# Substitutions in a minibinder against D-beta-hydroxybutyrate dehydrogenase

The starting design was a 67-residue minibinder modelled with a strand and a helix lying against D-beta-hydroxybutyrate dehydrogenase from Eubacteriales.

Target sequence, possibly a single domain: MSEKHEAMINVNVVTFMKCFYHYMKIFAAQDRGAVINVSSMTGISSSPWNGQYGAGKAFILKMTEAVACETEKTNVDVEVITLGTTLTPSLLSNLPGGPQGEAVMKTAQTPEEVVDEAFEKLGKELSVISGERNKASVHDWKANHTEDDYIRYMGSFYQE

Starting binder: MIEVESEDEDYPFRLSLKKDNSPVIVNVTPSGQIPLSYKDKDVLTEEVIKPLKKVLVKVIEEVEEEE

Here is the predicted structure of the unmutated complex.
């Protein structure tokens, strides 16, 4: 296990859990406060050749959903928002030209769109897949495909 | 002013917003969590939420860049 992989586990799992419980202890005692956590669609299904990242996002997703349900009847609001492809400076700097780049621009959300929904849904929903296109994609996957099919499909995006 | 601090020193930024001496405090964690501390939920008006949205935009940009 590389130092990079160990550092990612420490941040996305260990430190995440410590910080999450730290704030939830304070907020639960006060019966006020909110937490927005950020996950990825790579945490919903397995992501071949991207498994450690996806596993960390799955940890965040599952932990947040559980805690949000546990606190739903309190005045503490807990939400996880799950992202698909998002137009960040890094993505834009690496955007391919031509039809591939156009396809990304058609399907990706801006960070502002994600954030608007996160705050709109805070206190109203526990687990939010960001954007109507992403919601529909997850719904279609669950209705029409086996787990094996989807795992193999996800592997086709990350081949290397 | 209500402040909540992590024992970790790696927060990207910390924001304290005040309205009528009732602050909203954000401590962004290393994994990109956004805990919001306030005395009363009624302080989360559009005026307060607008800068909070800017904080979350920066968090999303940083989280996605580590992918």
């Amino acid at each position: 296990m590389s130092e990079k992989h160990e550092a990612m586990i420490n941040v996305n799992v260990v430190t995440f859990m410590k910080c999450f419980y730290h704030y939830m202890k304070i907020f639960a005692a006060q019966d006020r406060g909110a937490v927005i956590n950020v996950s990825s669609m790579t945490g919903i299904s397995s992501s071949p050749w991207n498994g450690q990242y996806g596993a960390g996002k799955a940890f965040i997703l599952k932990m947040t959903e559980a805690v949000a349900c546990e606190t739903e009847k309190t005045n503490v609001d807990v939400e996880v928002i799950t992202l698909g492809t998002t137009l960040t400076p890094s993505l834009l700097s690496n955007l391919p030209g031509g039809p591939q780049g156009e396809a990304v621009m058609k399907t990706a959300q801006t960070p502002e769109e994600v954030v608007d929904e996160a705050f709109e849904k805070l206190g109203k929903e526990l687990s939010v897949i960001s954007g109507e296109r992403n919601k529909a994609s997850v719904h279609d996957w669950k209705a029409n495909h086996t787990e094996d099919d989807y795992i193999r499909y996800m592997g086709s995006f990350y081949q290397e | 002013m209500i402040e909540v601090e992590s024992e970790d020193e790696d927060y990207p930024f910390r924001l304290s917003l005040k309205k009528d001496n009732s602050p909203v405090i954000v401590n962004v964690t290393p994994s990109g969590q956004i805990p919001l501390s306030y005395k009363d939920k009624d302080v989360l008006t559009e005026e307060v939420i607008k800068p909070l949205k800017k904080v979350l935009v920066k968090v999303i940009e940083e989280v996605e860049e580590e992918e």

The binder's fourth strand paired with a target strand, with backbone hydrogen bonds joining binder I34 to target I36 and binder L36 to target A34. Alongside it, the binder helix covered a hydrophobic surface that included target L83, V115 and F119. Binder K41 and K53 formed salt bridges with target D77 and D116, respectively.

All structures and effects on binding were computed, not measured, and reflect a structure prediction model's assessment of the interface. Each mutant was made from and compared with the template, the best design up to that point.

## N27Y and L36I

The N27Y/L36I mutant ranked better than the starting design and became the template. On the third strand, tyrosine rested against target Y23, which asparagine had only grazed. Binder I36 kept the backbone pairing with target A34 while its packing moved to target F119. Either hydrophobic contact could have contributed.

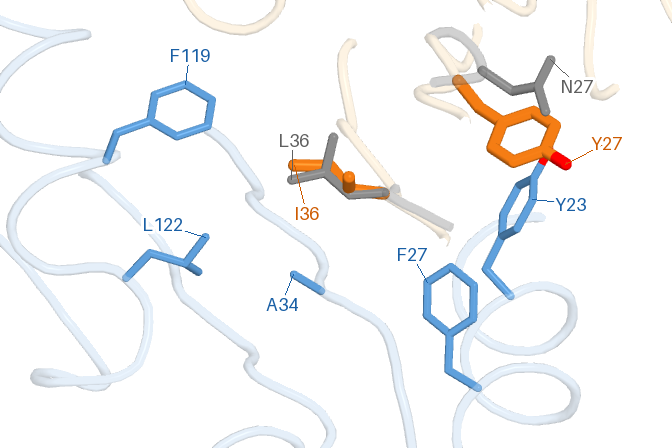
L36I and N27Y, with old side chains in gray, new ones in orange, and target Y23, F27, A34 and F119 in blue. Here and below, any dashes link polar atoms that lie close in one sampled model; the text goes by what most predictions agree on, which may be fewer bonds.

## K39R and L56D

Combining K39R with L56D was predicted to be severely damaging, and no reliable binding pose emerged. In the template, the backbone of loop residue K39 bonded to target R32, and helix residue L56 lay against target I36, V115 and F119. Burying a carboxylate there was the likelier problem, although the substitutions were not separated.

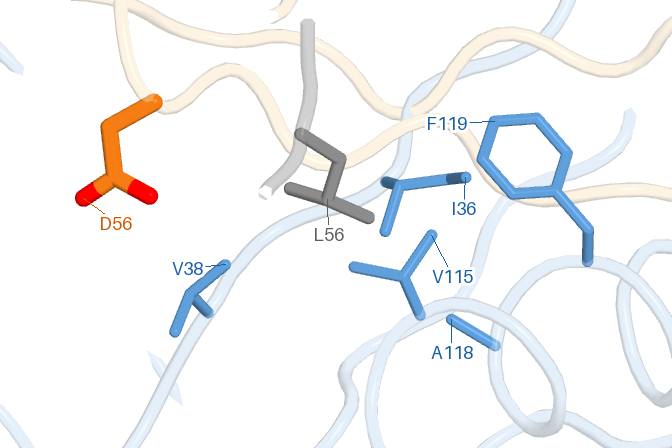
L56D, overlaid on the template's pose, with target I36, V115 and F119.

## I34D, L52F and E67D

The mutant carrying I34D, L52F and E67D ranked far worse and could not be placed with confidence. Binder I34 had paired with the target strand, L52 had contacted target F119, and terminal E67 had been peripheral. Aspartate is a poor strand former, so I34D may have disrupted the pairing.

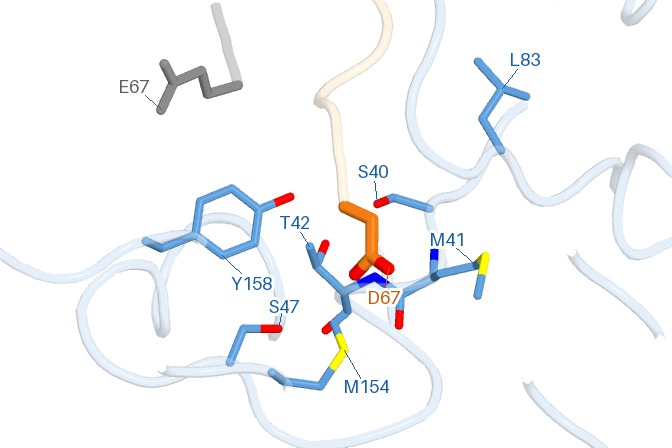
E67D, overlaid on the template's pose, with target S40, M41, L83 and Y158.

## Y11V, K39G and K53R

Together, Y11V, K39G and K53R were predicted to weaken binding. In the binder's loops, V11 kept little of the tyrosine's contact with target Y23, and G39 lost the hydrogen bond to target R32. R53 preserved the salt bridge to target D116 but left V115 and F119, suggesting that lysine's aliphatic stem had been useful too.

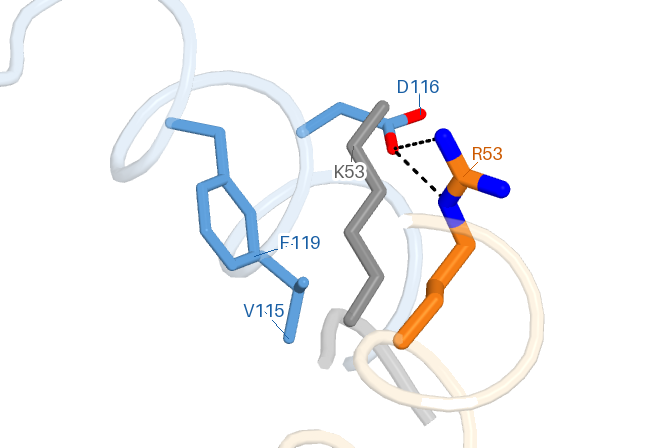
K53R beside target V115, D116 and F119.

## K41D and E61Y

With K41D and E61Y, the design ranked far worse. Loop residue 41 lost its salt bridge and now carried the same charge as its former partner, target D77. On the helix, Y61 kept contact with target P89 and P111, added T88 and removed a negative charge near E112, but these apparent gains did not rescue the mutant.

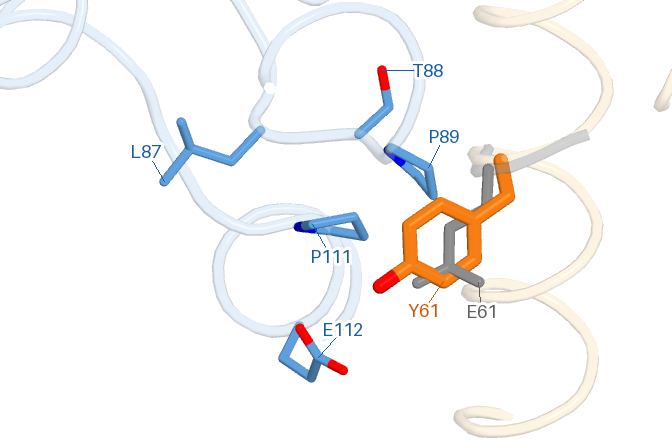
E61Y with target T88, P89, P111 and E112.

## K41Q and K53L

A large loss of binding strength was predicted for K41Q with K53L. The salt bridges to target D77 and D116 disappeared and the binder shifted, although L53 still touched target V115 and F119. The charge pairs may have helped hold the hydrophobic surfaces in register.

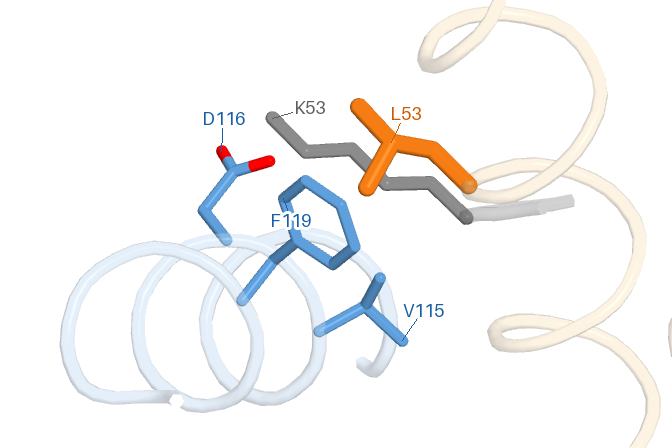
K53L beside target V115, D116 and F119.

## I60K and E67D

The I60K/E67D mutant ranked far below the template and had no dependable pose. Helix residue I60 had sat among target L83, P111 and V114, a nonpolar site probably ill suited to lysine. Binder E67 had made only glancing contacts, but an effect of E67D could not be excluded.

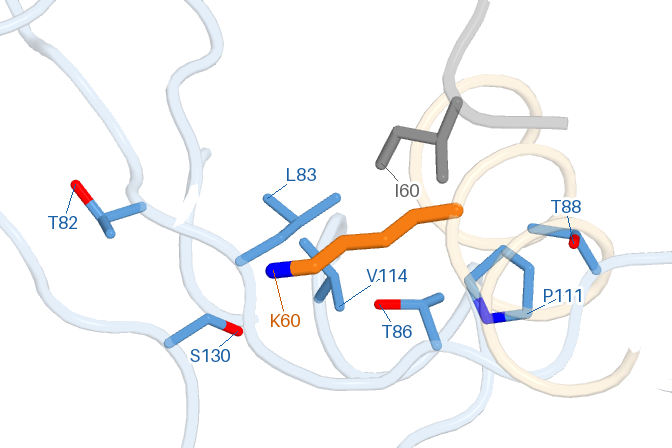
I60K, overlaid on the template's pose, with target L83, P111 and V114.

## P35F, L52I and E67Q

P35F, L52I and E67Q were jointly predicted to be advantageous and were carried forward. On the pairing strand, proline had touched target Y23 and F27, whereas phenylalanine also reached C19, F20 and V35. Binder I52 stayed against target F119, and Q67 met target Y158. Fuller occupation of the aromatic patch was a plausible explanation, though P35F was not tested alone.

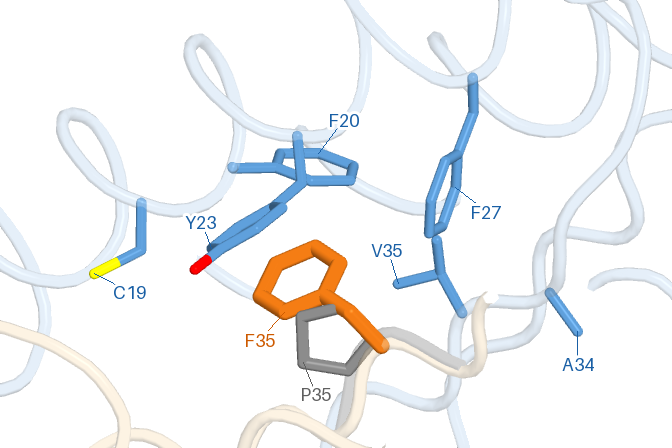
P35F among target C19, F20, Y23, F27 and V35.

## L56Q and E65G

L56Q with E65G was predicted to be tolerated, and the template was unchanged. Glutamine maintained leucine's contact with target V115, while position 65, previously without a stable partner, gained a backbone hydrogen bond to target S90. Position 56 thus appeared to accept a neutral polar side chain.

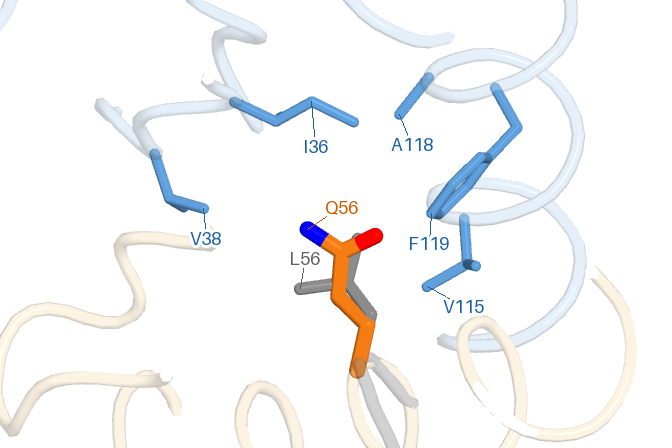
L56Q with target I36, V115 and F119.

## K41Y, I52F and E65L

The K41Y/I52F/E65L mutant ranked level with the template and was not adopted. Y41 exchanged the salt bridge for contact with target R32, F52 lost its hold on target F119, and position 65 remained unengaged. New contacts from binder Y11 to target H22 and binder R14 to target Y23 may have compensated. The bridge to target D77 was dispensable in this setting.

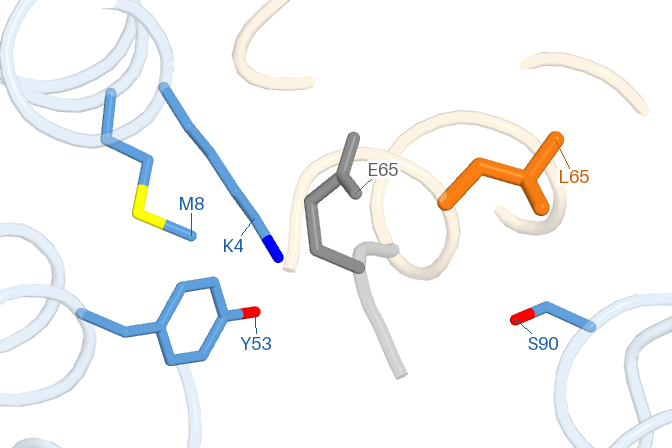
E65L with target K4, M8, Y53 and S90.

## K53P and V57A

Introducing K53P and V57A was predicted to weaken binding greatly. P53 lay against target P111, E112 and V115, giving up F119 and the bridge to D116. The smaller A57 retained target P111 but lost E112 and V115. Proline may also have distorted the binder helix.

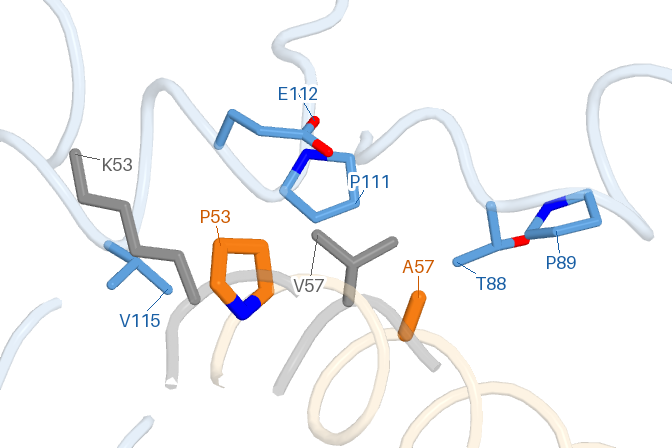
K53P and V57A, with the old binder overlaid on the new pose, near target P111, E112 and V115.

## I52D and I60V

The pair I52D and I60V ranked far worse, leaving the binder's placement uncertain. In the template, I52 had contacted target F119, and I60 had contacted target L83 and V114. Adding a charge and shortening a side chain on the same helix face probably undermined its hydrophobic fit.

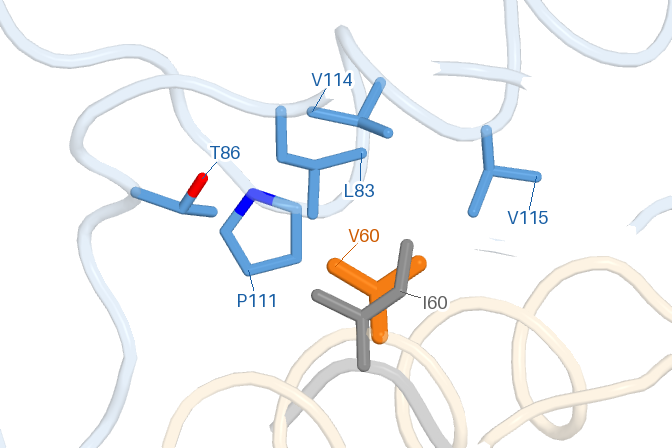
I60V with target L83, P111 and V114.

## I36Y, I60N and E61A

Severe damage was predicted for I36Y, I60N and E61A, with no trustworthy model of the complex. Binder I36 had rested against target A34 and F119, I60 against L83 and V114, and E61 against P89. Tyrosine may have crowded the strand interface, and asparagine was a poor chemical match for a nonpolar site.

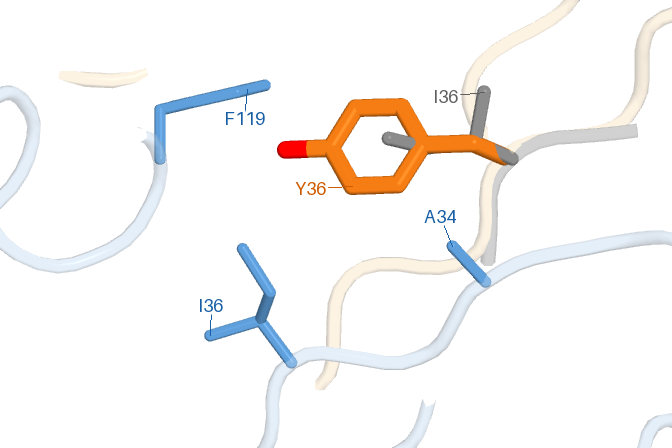
Binder I36Y with target A34, I36 and F119.

## I34A and E66T

I34A and E66T left the ranking essentially unchanged and were not retained. Binder A34 preserved the backbone pairing with target I36, and neither residue at position 66 had a lasting contact. Position 34 therefore seemed to act mainly through its backbone.

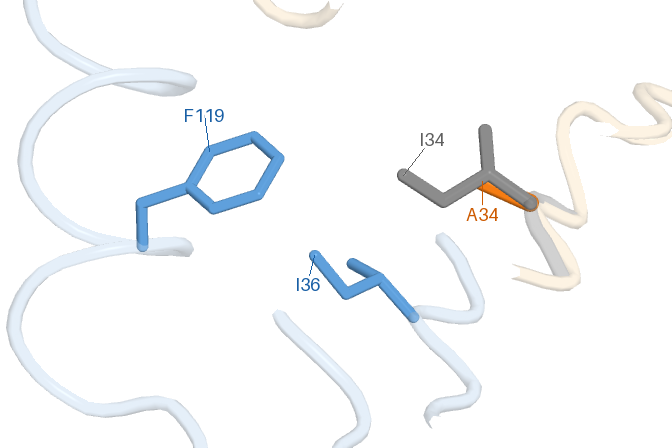
Binder I34A beside target I36 and F119.

## L56F and E66N

The L56F/E66N mutant was predicted to be neutral, so the template stood. Phenylalanine extended the contact at position 56 from target V115 to I36, V38 and F119, while binder N66 stayed free. The contacts did not explain why this broader packing brought no benefit.

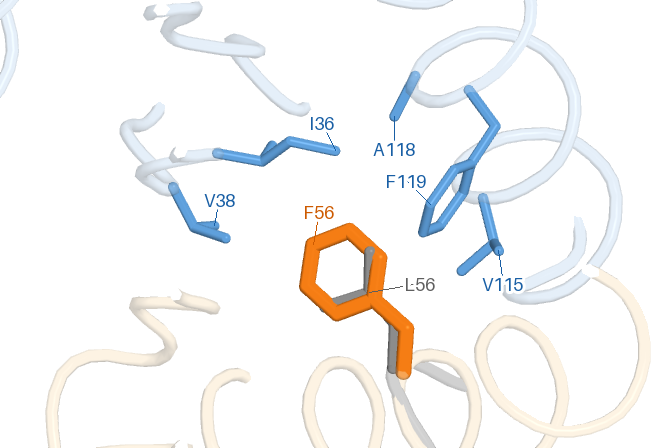
L56F among target I36, V38, V115 and F119.

## S31L, I52W and Q67E

The combination of S31L, I52W and Q67E ranked worse. Loop residue L31 kept target V11 and added F16, but W52 made no stable contact, and E67 gave up target Y158. Since the tolerated I52F mutant had also lost the contact from position 52 to target F119, that loss alone was an unlikely explanation.

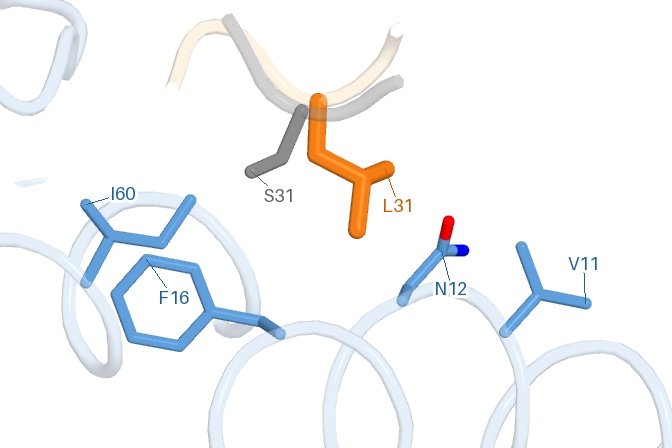
S31L with target V11, N12 and F16.

## G32L and E65R

Little change in binding was predicted for G32L with E65R, and neither was kept. On the strand, L32 settled against target V38, which glycine had only skirted, and the helix gained a contact between R65 and target S90. Binder I60 meanwhile left target L83 and V114, possibly cancelling these gains.

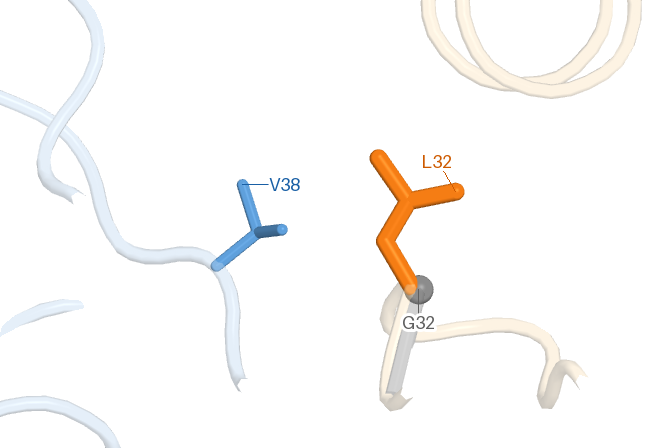
G32L beside target V38.

## S31N and I49L

S31N and I49L were predicted to be tolerated but did not displace the template. N31 touched target F16 as well as V11, and L49 took over isoleucine's contact with target F119, as might be expected of a conservative exchange.

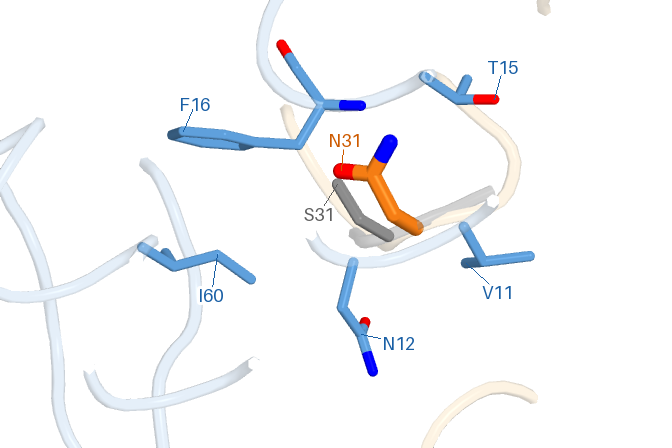
S31N with target V11, T15 and F16.

## T29Y and E64A

T29Y with E64A was predicted to strengthen binding, and this mutant became the template. On the third strand, Y29 kept threonine's contact with target C19 and added both packing and a hydrogen bond with target Y23. A64 traded a hydrogen bond to target Y53 for contact with T86. Binder G32 also paired with the backbone of target V38, so the benefit could not be assigned to one change.

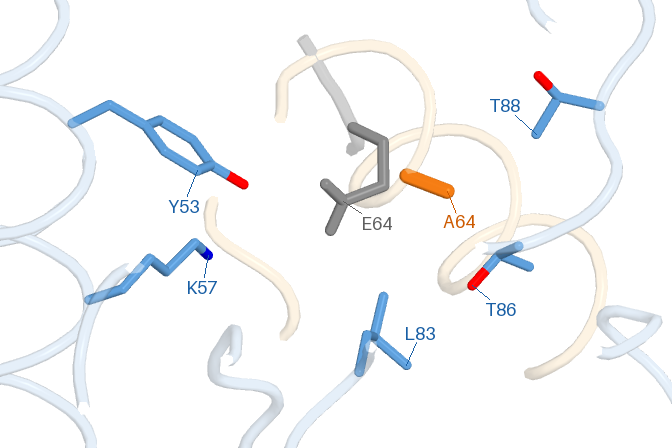
E64A with target Y53, K57, L83 and T86.

## The final design and the target's preferences

The best design combined N27Y, T29Y, P35F, L36I, L52I, E64A and E67Q. It ranked far better than the starting design, and its interface was predicted with confidence.

Final binder: MIEVESEDEDYPFRLSLKKDNSPVIVYVYPSGQIFISYKDKDVLTEEVIKPIKKVLVKVIEEVAEEQ

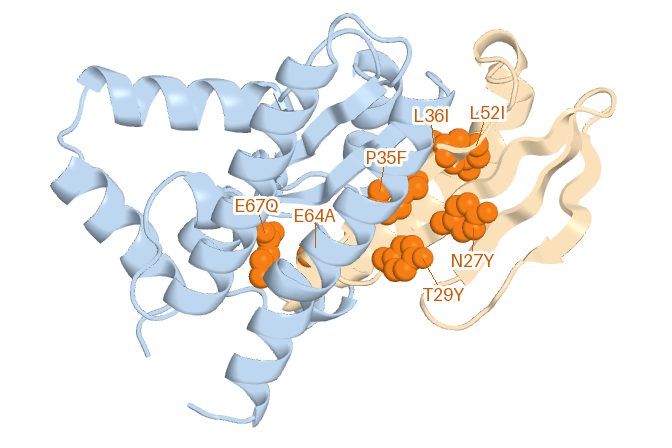
The final complex, with the target in pale blue, the binder in pale orange and substituted side chains as orange spheres.

The predictions favored a binder strand paired through positions 32, 34 and 36 with target V38, I36 and A34, together with aromatic residues at binder positions 27, 29 and 35 around target Y23. They also favored aliphatic residues at binder positions 36, 49 and 52 against target F119, valine at 57 near target V115, and isoleucine at 60 against target L83 and V114. Lysine was preferred at binder position 53, where it combined packing with a salt bridge. Position 41 accepted lysine or tyrosine, and position 56 accepted leucine, phenylalanine or glutamine.

Because substitutions were always combined, individual liabilities remained inferences. The predictions argued against aspartate at binder positions 34, 41, 52 and 56, tyrosine at 36, proline within the helix, replacement of I60, and simultaneous loss of K41 and K53. Above all, they favored filling the aromatic patch while preserving the strand pairing and keeping buried charge off the helix's hydrophobic face.